The target is a PaaI family thioesterase.

Target sequence: MTEKKQLLREDPQRPTGLDAHLGMEIEEGTGDGVVARMPITPNHHQPFGIVHGGVYCAIAESVASISGFLWLQETGIGGSAVGVNNSTDFIKSVPEGTIVARSVPIHRGKRQQLWQVDMTLEDGTLLAQGRVRLQNI

Starting minibinder sequence: SDFTPEEREQFEASMRRRVESPVVLPLLLEALRASADPAELRRRLVAISKRLRARLARSGPGQRAEDRAVLREFDRQMLATFMQLQALDQARQ

Every structure and outcome below is a computed prediction, and none comes from measurement.

Problem: In the starting binder, F11 on helix 1 rests against target L8, and R76 on helix 4 hydrogen-bonds to the backbone of target I26. What does F11V+R76S do?

Solution: The mutant is far less likely to bind, by the model, and has no reliable placement on the target. Serine may be too short to reach the target backbone, but the two mutations cannot be judged separately. The starting design remains the baseline.

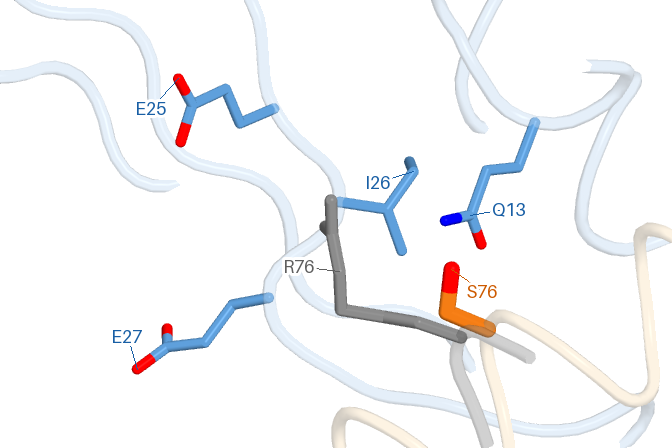
R76S overlaid on the earlier pose near target Q13, E25, I26 and E27, with the old side chain gray, the new one orange and target residues blue. In every panel, a dashed line is a polar contact in that particular model; the description keeps to bonds found in a majority of the models.

Problem: Binder R72, on helix 4, lies against target E27 and E28. How does R72N fare?

Solution: The modelled interaction is about as strong as before, so the baseline stays. N72 touches only target E28, while binder E9 gains a salt bridge to target K4 and binder R76 a hydrogen bond to the backbone of target E27. These gains may offset the lost contact.

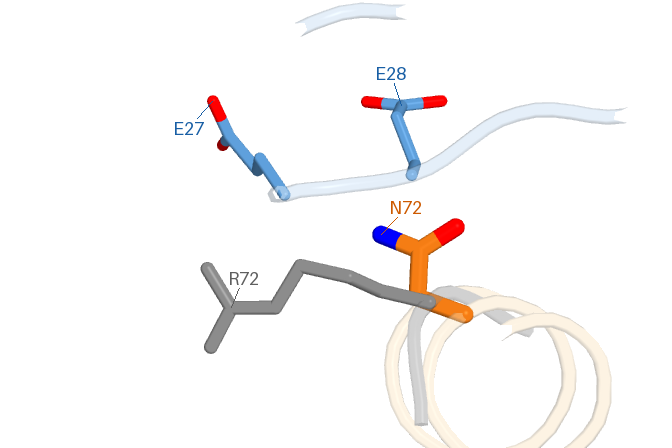
R72N beside target E27 and E28.

Problem: Binder V46, on helix 3, contacts target E74, while R72 meets target E27 and E28. What follows from V46N+R72Q?

Solution: The modelled interaction gets much weaker, and the pair is dropped. No dependable pose emerges. Since position 72 has already tolerated an amide, suspicion falls on the polar replacement for valine, though V46N is not tested alone.

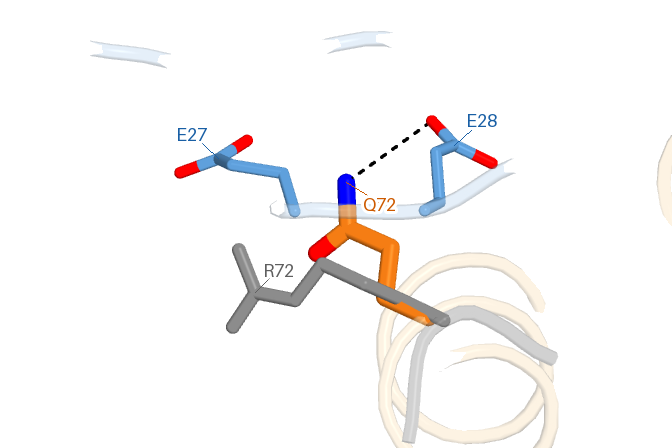
R72Q with target E27 and E28.

Problem: Binder M83, on helix 4, leans on the ring of target F69. What is the effect of M83H?

Solution: Binding becomes far less likely, by the model, and methionine stays. The mutant cannot be placed with confidence. A rigid, polar histidine probably suits this aromatic surface less than a flexible, nonpolar chain does.

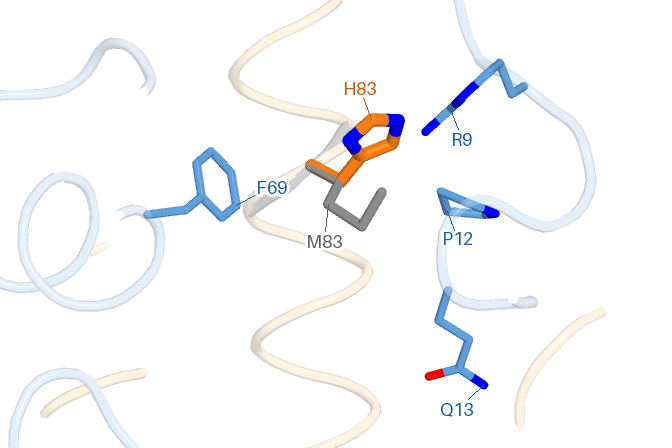
M83H overlaid on the earlier pose, with target R9, P12, Q13 and F69.

Problem: Binder R42, on helix 3, lies along target Q73 and hydrogen-bonds to it. What happens with R42L?

Solution: The modelled interaction gets far weaker, so the baseline keeps arginine. There is no trustworthy pose to inspect, but leucine is shorter and its side chain cannot hydrogen-bond, which plausibly costs the link to target Q73.

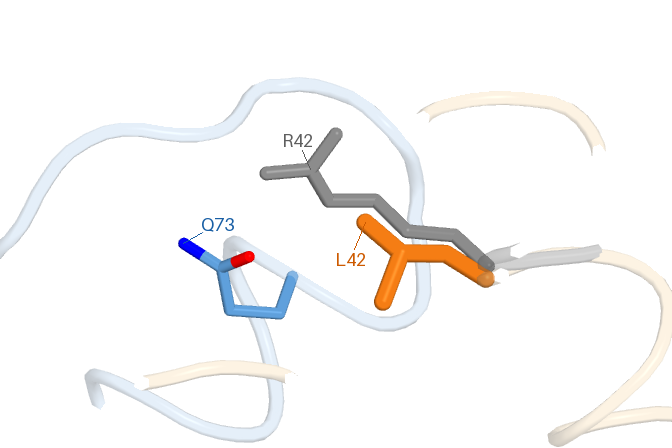
R42L overlaid on the earlier pose, next to target Q73.

Problem: Binder Q10, on helix 1, touches target L7 and L8 and hydrogen-bonds to the L7 backbone. How does Q10E compare?

Solution: By the model, this mutant is about as likely to bind as the baseline, which is retained. E10 loses the hydrogen bond and only grazes target K5 and L7, suggesting that the original contacts contribute little.

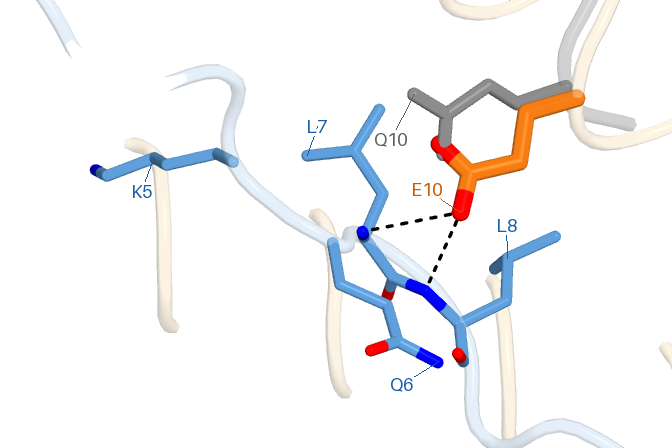
Q10E near target K5, Q6, L7 and L8.

Problem: On binder helix 4, Q84 contacts target L8 and P12. Binder Q86 touches target F69 and G79 and hydrogen-bonds to target Q73 and the G79 backbone. What does Q84E+Q86R do?

Solution: The mutant is much less likely to bind, by the model, and is discarded. Its position on the target is uncertain. Arginine may be too long for the hydrogen bonds at 86, or a charge at 84 may sit poorly against nonpolar neighbors.

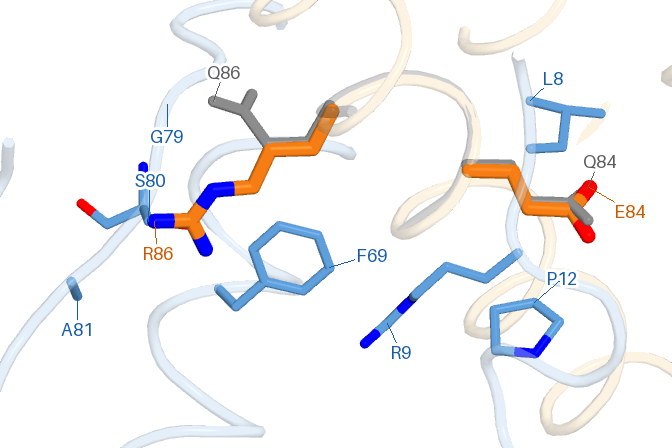
Q84E+Q86R overlaid on the earlier pose, with target L8, R9, P12, F69, G79, S80 and A81.

Problem: Binder E30, on helix 2, has no lasting contact with the target, and M78, on helix 4, just brushes target E74. What comes of E30D+M78K?

Solution: The modelled interaction gets much stronger, and this mutant becomes the baseline. D30 still makes no persistent contact, whereas K78 forms a salt bridge with target E74. That charge pairing is the likeliest explanation, although neither mutation is tested alone.

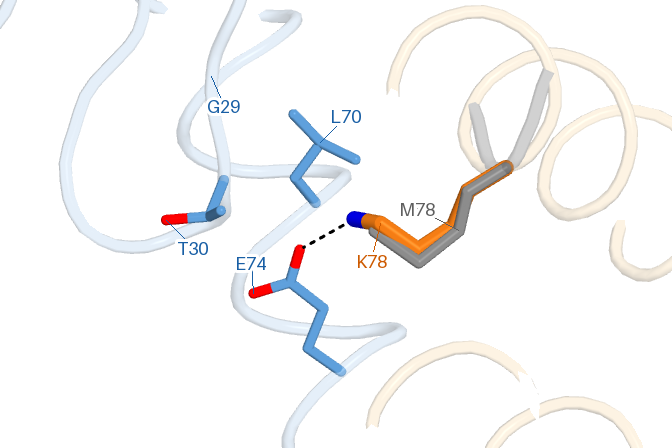
M78K among target G29, T30, L70 and E74.

Problem: Binder Q86 still sits against target F69 and G79, hydrogen-bonded to target Q73 and the G79 backbone. How does Q86E fare?

Solution: Binding is more likely, by the model, and Q86E joins the baseline. E86 keeps the same contacts, so they do not explain the gain. Elsewhere, binder D75 meets target G29, binder R76 settles against target I26, and binder K78 hydrogen-bonds to the backbone of target G29, while binder R18 leaves target P12. Helix 4 may be seated more closely.

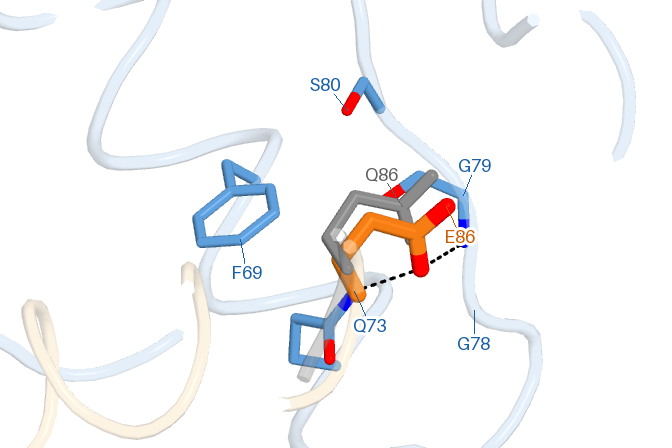
Q86E with target F69, Q73, G78, G79 and S80.

Problem: In this baseline, binder R72 both touches target E27 and forms a salt bridge with it. What does R72H do?

Solution: The modelled interaction gets weaker, and arginine stays. H72 contacts target E27 and E28 without a salt bridge. Binder D75 loses target G29, and binder R18 regains target P12. Losing the charge pair probably matters, which fits the neutral result for R72N, made when the baseline lacked that bridge.

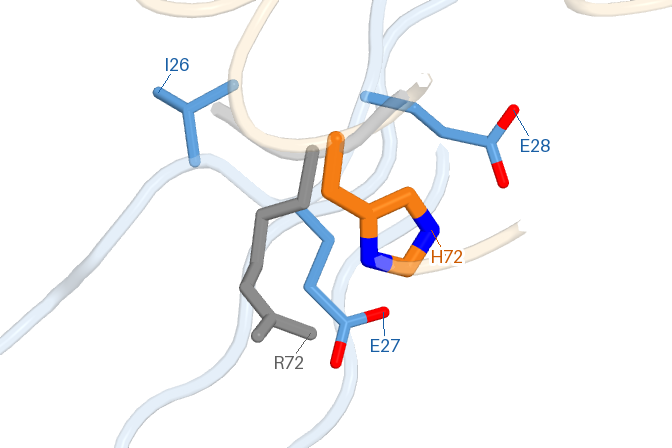
R72H beside target I26, E27 and E28.

Problem: On binder helix 4, L71 touches target E28, and F82 nestles among target F69, L70, Q73 and E74. What is the result of L71A+F82E?

Solution: By the model, the mutant is far less likely to bind, and it is set aside. A71 has no stable contact, and E82 keeps only target F69 and E74, bringing like charges together. Binder R53 and R68 find new contacts around target E27 and E28, but binder Q10 and D75 lose target L7 and G29, respectively. Repulsion and lost hydrophobic packing at 82 are likely causes, though L71A may contribute.

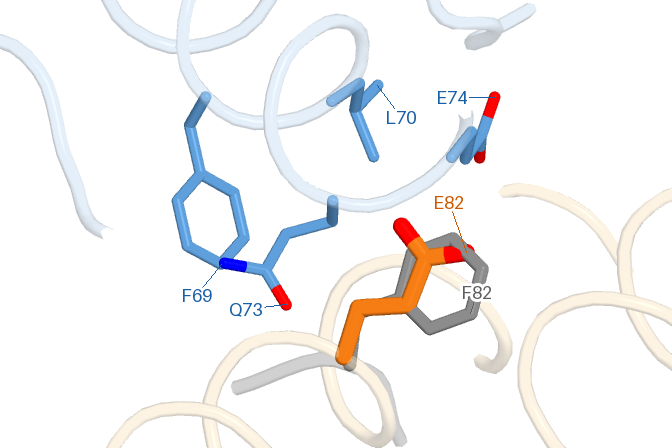
F82E among target F69, L70, Q73 and E74.

Problem: Binder R76 forms a salt bridge with target E25, touches target I26 and hydrogen-bonds to its backbone. Binder E86 engages target F69, Q73 and G79. What about R76Q+E86Q?

Solution: The modelled interaction hardly changes, and the baseline stands. Q76 keeps only the backbone hydrogen bond, and Q86 preserves the contacts of E86. Binder S14 gains a hydrogen bond, and binder R17 a salt bridge, to target D11. These may compensate for losing the bridge to target E25 and undoing Q86E.

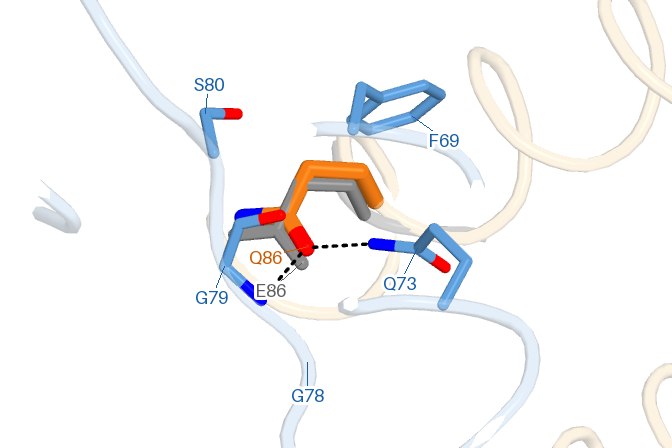
E86Q with target F69, Q73, G78, G79 and S80.

Problem: Binder F11 rests against target L8. What does F11I do?

Solution: Binding is about as likely as before, by the model, and F11 is kept. I11 makes no consistent contact, so the ring seems dispensable. This hints that R76S was the costlier part of F11V+R76S, although both the replacement and the baseline differ.

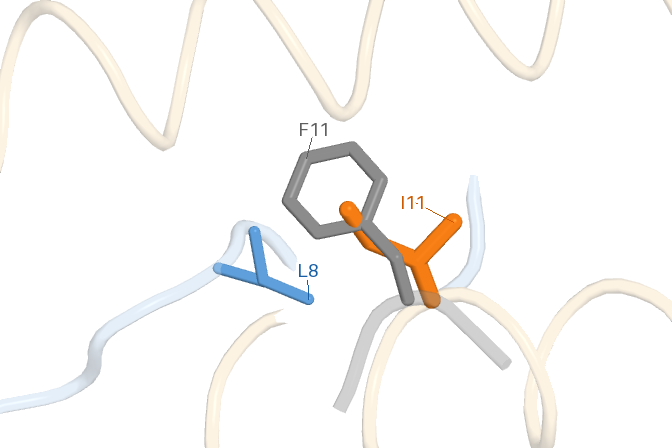
F11I near target L8.

Problem: Binder Q10 now lies against target L7 and L8. How does Q10R compare?

Solution: The modelled interaction holds roughly steady, and the mutation is not adopted. R10 has no lasting partner and binder F11 loses target L8, while binder R17 gains a salt bridge to target D11. As with Q10E, this part of helix 1 appears to matter little.

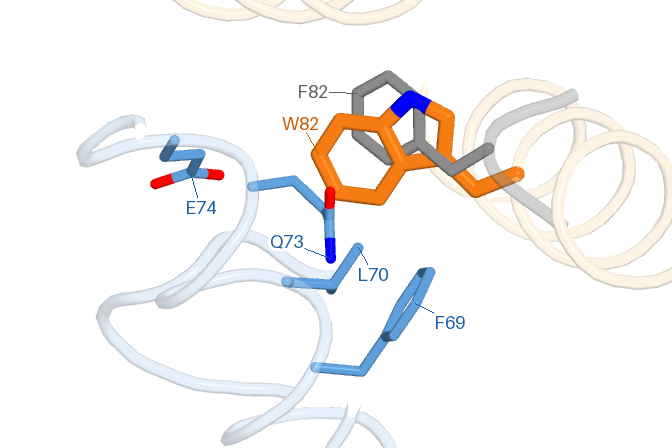
Q10R near target K4, K5, L7 and L8.

Problem: Binder R53, on helix 3, skims target E28, G29 and T30, while F82 sits among target F69, L70, Q73 and E74. What follows from R53F+F82W?

Solution: The modelled interaction gets much weaker, leaving the baseline in place. No convincing pose is found. Tryptophan may be too bulky for the space at 82, or phenylalanine at 53 may suit its polar surroundings poorly. The pair cannot distinguish these explanations.

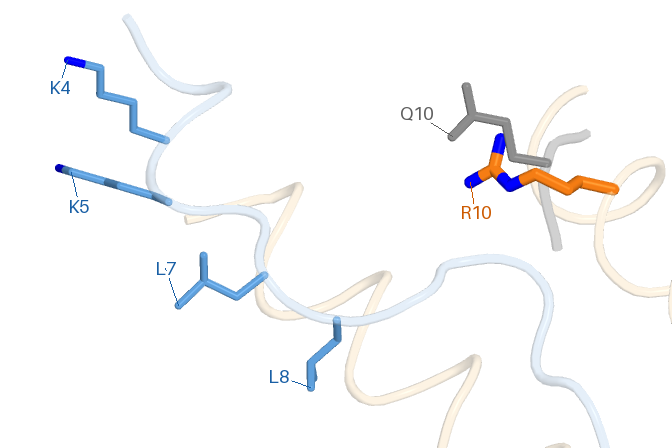
F82W with target F69, L70, Q73 and E74.

Problem: Binder S49, on helix 3, makes only glancing contact with target T30. What is the effect of S49G?

Solution: The mutant is more likely to bind, by the model, and becomes the baseline. G49 has no regular contact of its own, but binder R53 now hydrogen-bonds to the backbone of target G29 and lies against target T30. Glycine usually destabilizes helices, yet here removing the side chain may make room for the arginine a turn away.

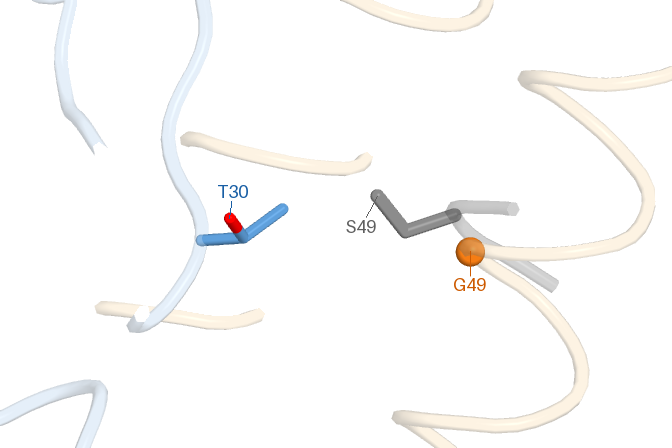
S49G next to target T30.

Problem: Binder R18, on helix 1, lightly brushes target D11. What does R18Y do?

Solution: The modelled interaction is essentially unchanged, and the baseline keeps R18. Y18 hydrogen-bonds to the backbone of target E10 and spreads across target E10, D11, P12 and Q13. Binder Q77 and Q84 also reach target Q13 and L8, respectively. The added contacts do not explain the flat result.

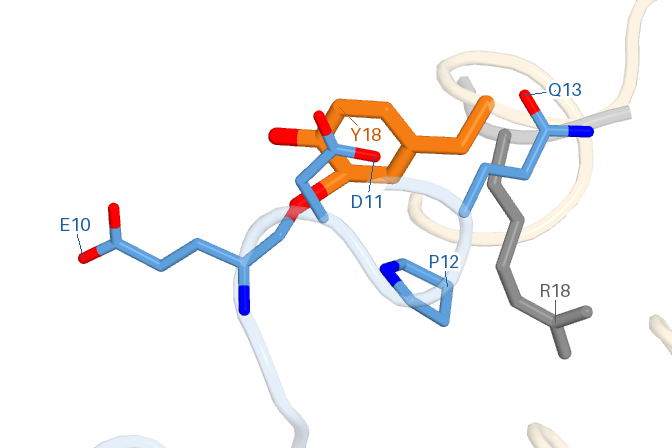
R18Y along target E10, D11, P12 and Q13.

The best design overall carries E30D+S49G+M78K+Q86E. It is far more likely to bind than the start, by the model, and its interface is predicted with confidence.

Final sequence: SDFTPEEREQFEASMRRRVESPVVLPLLLDALRASADPAELRRRLVAIGKRLRARLARSGPGQRAEDRAVLREFDRQKLATFMQLEALDQARQ

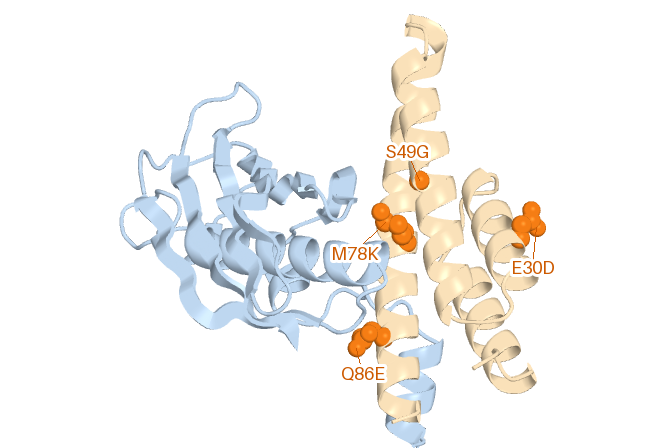
The final complex, with the target pale blue, the binder pale orange and side chains that differ from the start as orange spheres.

The predictions favor an interface carried by binder helix 4, with support from helix 3. At its center, nonpolar binder L79, F82 and M83 cover the patch formed by target I66, F69 and L70. Around it, positive side chains meet the target's acids: binder K78 pairs with target E74, and binder R72 and R76 face target E27, with R76 also reaching target E25.

They also favor side chains able to hydrogen-bond to the target backbone: arginine or possibly glutamine at binder position 76, arginine at 53 with glycine nearby at 49, and glutamate at 86. Binder E86 and R42 both hold target Q73. Binder positions 10, 11 and 18 appear more forgiving.

The predictions argue against histidine at binder positions 72 and 83 and leucine at 42. Less certainly, because these mutations come only in pairs, they disfavor an acid or a larger ring at 82, asparagine at 46, phenylalanine at 53, serine at 76, glutamate at 84 and arginine at 86.